The binder covered a surface of a response regulator from the FCB group of bacteria, made up of a helix bearing acidic and nonpolar side chains, a neighboring proline-containing loop and part of the N-terminal segment. Every structure and binding verdict here came from computation rather than experiment.

Target sequence: MLFCRGWKKFSRKRCNKNMGNKIMIIDDEQDVLDYLTTVLQANGYEAMKCKTADQGMEMARKNRPDLICLDIMMPKETGISFYAKLKKTAEFKNVPVVIISGAIQRGEFDFRSYVDDDTIEEPEYYVEKPIVVDEFLNLVASLLSGQKTARDR

Starting binder, a helical minibinder of 85 residues: GRLAEVRRYFERTLANADYLAEGPLRERFEREAYEVFRRLVEEEERRERAGEPPLEARAVREAFEAVWRKYRRMAVRLLRRRMAA

Each step changed the binder and was compared with the reference, meaning the best design up to that point.

## Step 1: L79S

Binder L79, in helix 3, lay against target W7, T38, V39 and A42. As far as predicted binding went, L79S was severely detrimental. The variant could not be placed reliably on the target. Serine is small and polar, so it probably left this largely nonpolar patch uncovered.

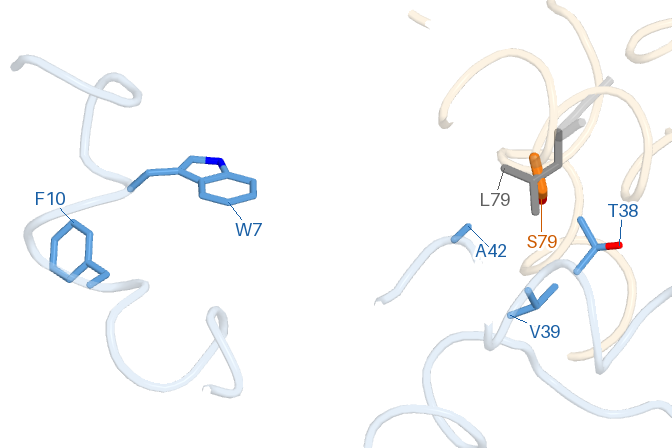
L79S with target W7, F10, T38, V39 and A42, showing the old side chain in gray, the new one in orange and the target in blue. The close-ups each come from a single predicted structure, whose polar contacts are dashed; the text follows the consensus of the predictions, so the two can differ.

## Step 2: N16R+R26H+E65F+R73E

Binder N16 hydrogen-bonded to the backbone of target I131, and R73 formed a salt bridge with target D31. Binder R26 and E65 sat near like charges, target R5 and E29 respectively, with E65 also touching target P130.

The computed verdict was strongly unfavorable, and no dependable binding arrangement emerged. Disturbing the backbone hydrogen bond or putting an acid beside target D31 could have been responsible, but neither was tested alone.

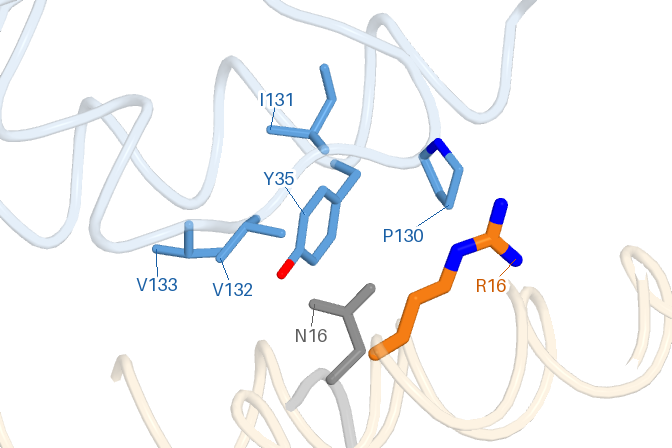
N16R with target Y35 and P130 through V133.

## Step 3: R12N

Binder R12, in helix 1, hydrogen-bonded to the backbone of target E128 and P130, touched V132 and formed a salt bridge with E135. Relative to the reference, R12N gave a poorer predicted binder. Asparagine kept only the V132 contact, presumably lacking the reach and charge for the rest.

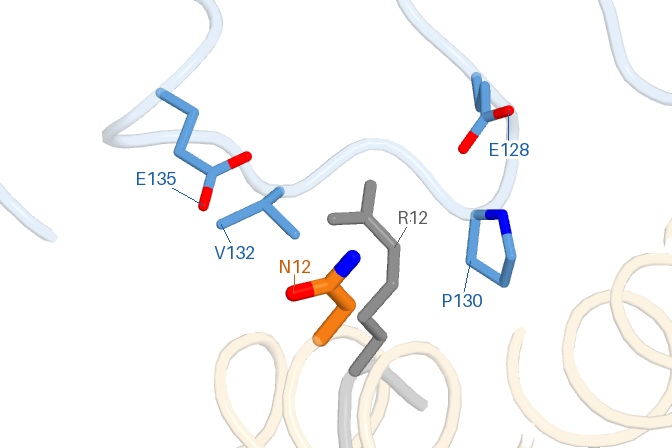
R12N with target E128, P130, V132 and E135.

## Step 4: T13V

Binder T13, in helix 1, only grazed target P130. The modelled effect of T13V on binding was neutral. Valine made no lasting contact, suggesting that swapping a hydroxyl for a methyl mattered little here.

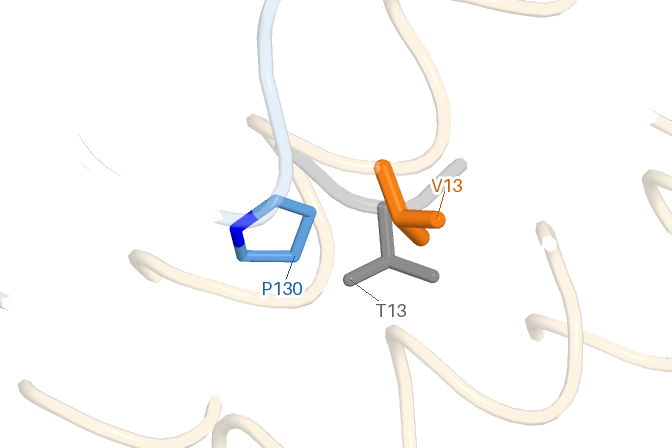
T13V with target P130.

## Step 5: E65K

Binder E65, in helix 3, rested on target P130 near the acidic E29. E65K left the predicted hold looser than the reference's. Lysine touched target K129 and P130, while binder R61 lost its packing on K129. One charge repulsion may simply have been exchanged for another.

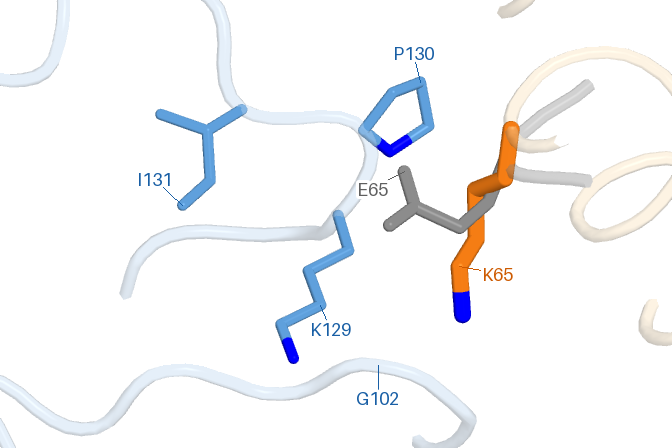
E65K with target G102, K129, P130 and I131.

## Step 6: F64Q

Binder F64, in helix 3, brushed target P130. For predicted binding, F64Q was neutral. Glutamine had no persistent target contact, so the ring apparently contributed little at this stage.

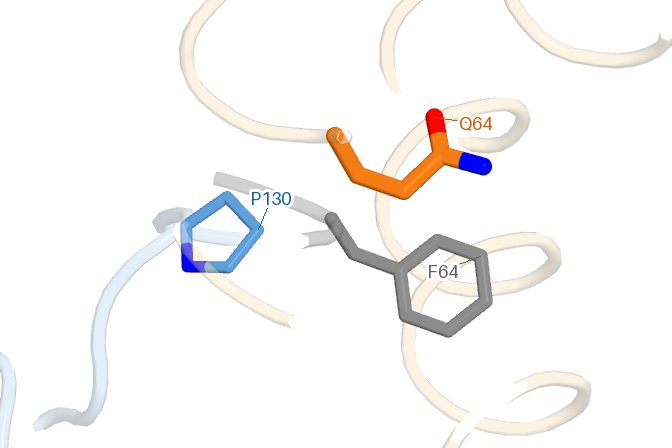
F64Q with target P130.

## Step 7: L20M

Binder L20, in the loop after helix 1, lightly touched target F3 and C4. The computed verdict on L20M was neutral. Methionine skimmed target W7 instead, apparently trading one marginal nonpolar contact for another.

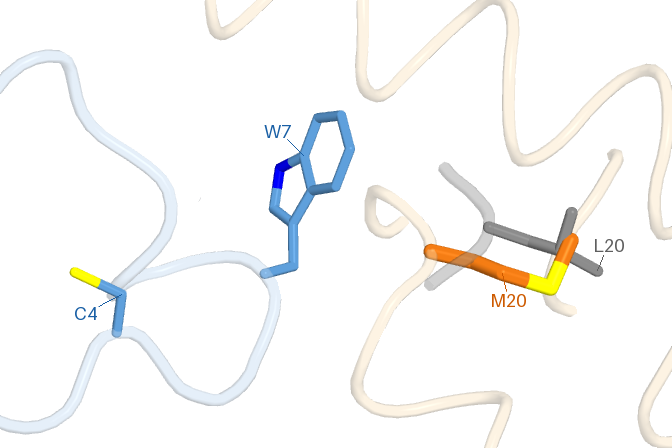
L20M with target C4 and W7.

## Step 8: R26Q

Binder R26, in helix 2, sat near the positive charge of target R5. R26Q gave a predicted binder about equivalent to the reference. Glutamine removed the like-charge pairing without forming a stable contact, so that repulsion was probably weak.

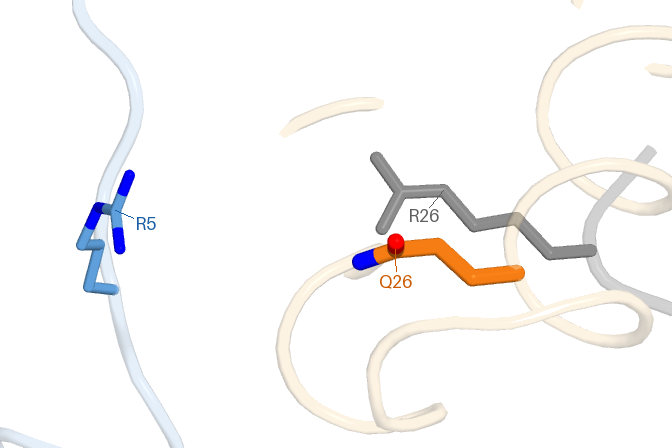
R26Q with target R5.

## Step 9: D18P

Binder D18, near the end of helix 1, made backbone-to-backbone hydrogen bonds with target R5 and G6. The effect of D18P on predicted binding was an improvement, and this design became the reference.

Proline, which has no backbone NH, only grazed those residues, so the contacts did not explain the gain. Its ring may have stiffened the turn out of the helix.

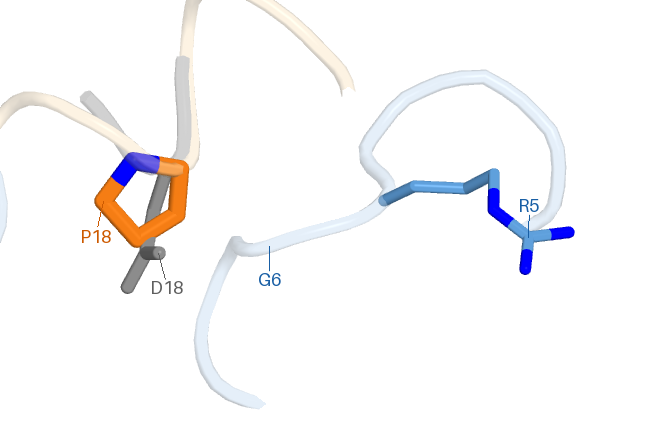
D18P with target R5 and G6.

## Step 10: R61S+W68M+L78Y+R82L

All of these sat in helix 3. In the new reference, binder R61 hydrogen-bonded to the backbone of target G102 and leaned on E128. Binder W68 lay against target Y35, L78 had no regular partner, and R82 brushed target C4.

The combination left the modelled hold tighter and was carried forward. S61 hydrogen-bonded to the backbone of target K129, and M68 packed against target P130. Binder Y78 grazed target F3 and C4, and L82 grazed F3. Smaller side chains at 61 and 68 may have fitted the target loop better, though no single substitution could be credited.

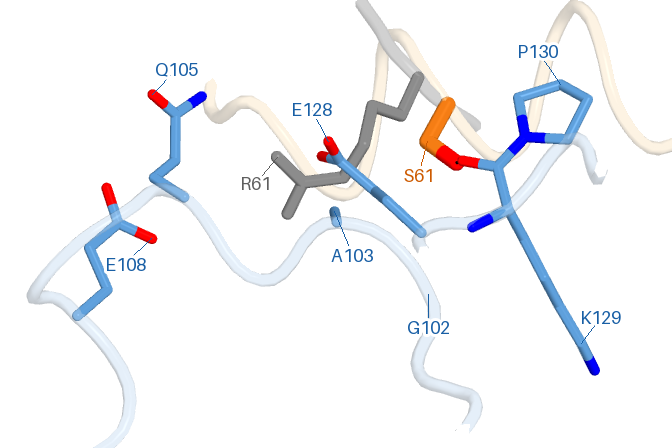
R61S with target G102, A103, Q105, E108 and E128 through P130.

## Step 11: N16D+Y19H+L82Y+M83F

Binder N16 hydrogen-bonded to the backbone of target I131 and V133. Binder Y19 contacted target G6, W7, F10, V133 and D134 and bonded to Y35 through backbone. Binder L82 skimmed target F3, and M83 rested on target A42.

In terms of predicted binding, the set was highly detrimental, leaving no trustworthy placement. Aspartate lacks asparagine's hydrogen-bond donor, and histidine offers less surface than tyrosine. Either could have hurt, as could the bulkier residues at 82 and 83.

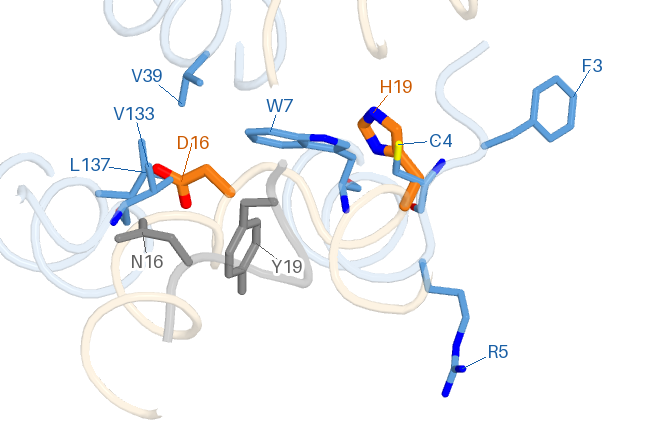
Y19H and N16D, with the variant laid onto the earlier design's pose, beside target F3, C4, R5, W7, V39, V133 and L137.

## Step 12: A57L

Binder A57, in helix 3, touched target Q105. The modelled verdict on A57L was neutral. Leucine just reached target A103, and its extra bulk seemed to find no pocket to fill.

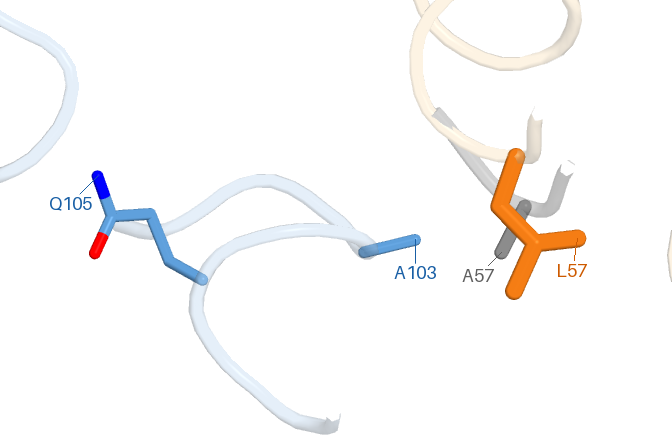
A57L with target A103 and Q105.

## Step 13: T13M+N16Y+P18N+E22T

Binder N16 bonded to the backbone of target I131 and V133. The others made glancing contacts: T13 with target P130, P18 with G6, and E22 with F3 and C4. Relative to the reference, the result was a poorer predicted binder.

The binder shifted position. Y16 lay against target Y35 without the backbone bonds, and N18 hydrogen-bonded to target R5 and G6. Binder M13 still grazed target P130, while T22 had no lasting partner. Losing N16 or P18 was a plausible cause, but the effects could not be separated.

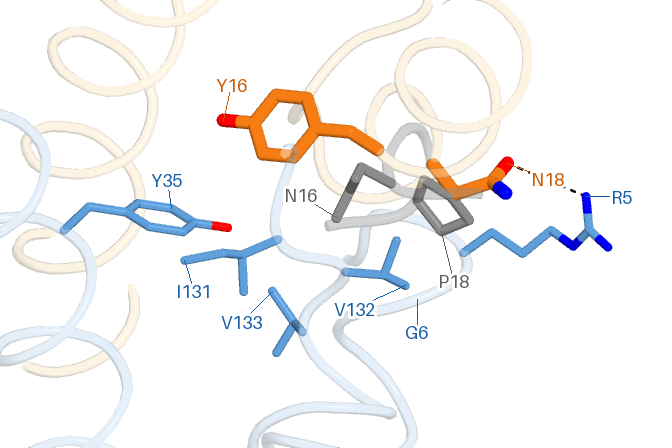
N16Y and P18N with target R5, G6, Y35 and I131 through V133.

## Step 14: E22P

Binder E22, in the loop after helix 1, brushed target F3 and C4. The computed effect of E22P on binding was an improvement, making this the reference.

Proline itself had no consistent target contact. Elsewhere, binder M68 gained packing on target Y35, and R72 on target D31 and V32, while binder Y19 and L20 let go of Y35. A stiffer loop may have helped indirectly.

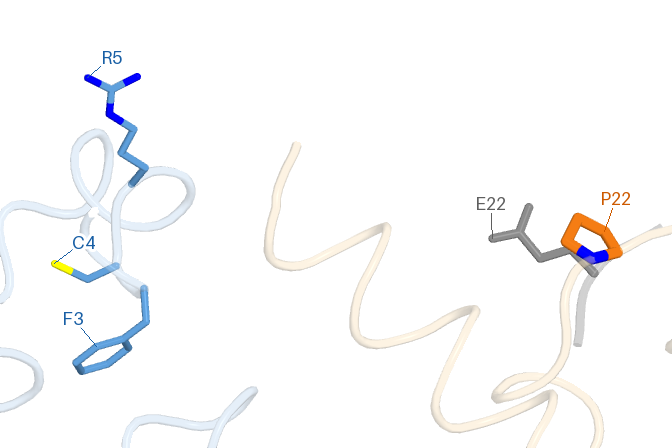
E22P with target F3, C4 and R5.

## Step 15: S61Y

Binder S61 now hydrogen-bonded to the backbone of target G102 and K129. S61Y left the predicted hold looser. Tyrosine rested on G102 without those bonds, and binder F64, E65 and M68 lost packing on target K129 or P130. The ring probably wedged helix 3 away from the loop.

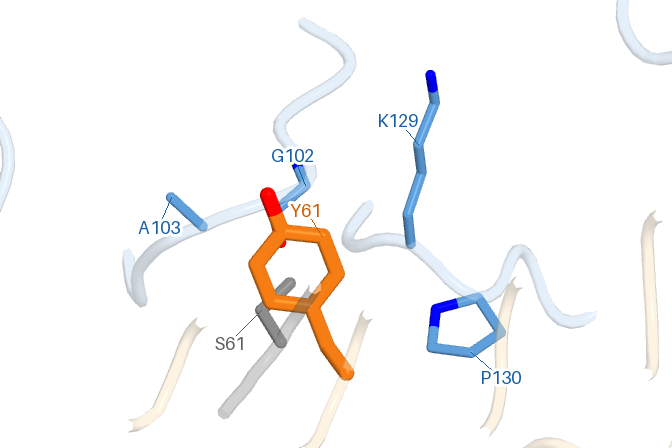
S61Y with target G102, A103, K129 and P130.

## Step 16: R72Q

Binder R72, in helix 3, lay across target D31, V32 and Y35 and formed a salt bridge with D31. As far as predicted binding went, R72Q was neutral. Glutamine kept only Y35, but binder R73 took up a salt bridge with D31, which may have compensated.

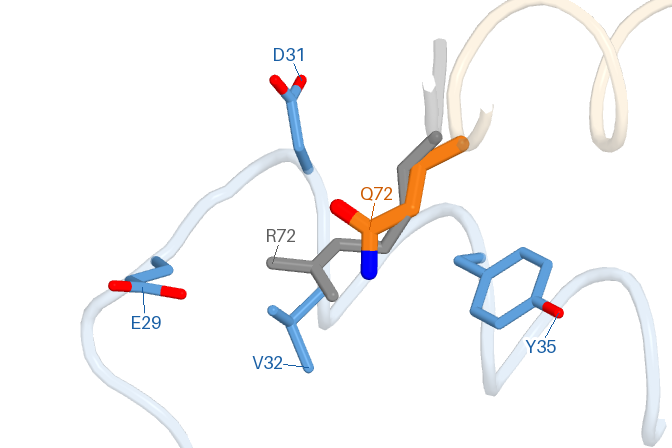
R72Q with target E29, D31, V32 and Y35.

## The resulting design

The best design came from step 14 and carried D18P+E22P+R61S+W68M+L78Y+R82L. It was predicted to bind far better than the start, with a confidently modelled interface.

Final sequence: GRLAEVRRYFERTLANAPYLAPGPLRERFEREAYEVFRRLVEEEERRERAGEPPLEARAVSEAFEAVMRKYRRMAVRYLRRLMAA

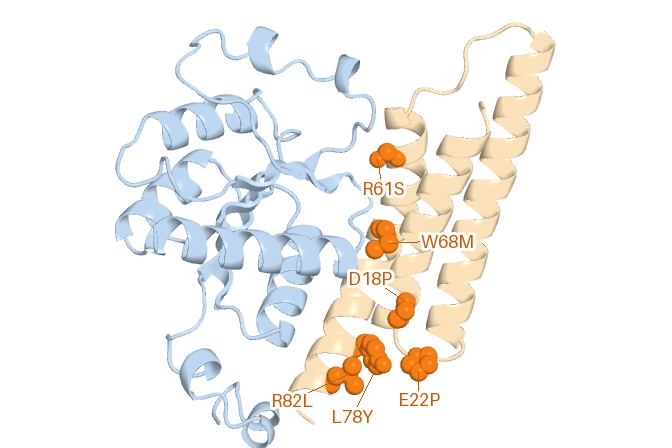
The final complex, with the target in pale blue, the binder in pale orange and side chains that differ from the start as orange spheres.

## What the predictions favored

Along the target's E128 to E135 stretch, the predictions favored polar side chains able to reach exposed backbone. The clearest cases were a long, positive residue at binder 12 and a small hydrogen-bonding one at 61. Binder N16 also bonded to this backbone, and every variant replacing it fared worse, though always alongside other substitutions. Binder R8, Y9 and Y19 added contacts here but were never tested alone.

On the target's helix, the predictions favored nonpolar cover around Y35, T38 and A42, supplied by binder M68, V76, M83 and L79, the only one of these tested singly. Binder R69 and R72 paired with target E29 and D31, although glutamine was tolerated at 72. Proline was favored at binder 18 and 22, probably for backbone shape, while the single substitutions at 13, 20, 26, 57 and 64 mattered little.

The predictions argued against a small polar residue at binder 79, a short neutral one at 12, a bulky ring at 61 and a lysine at 65, next to target K129.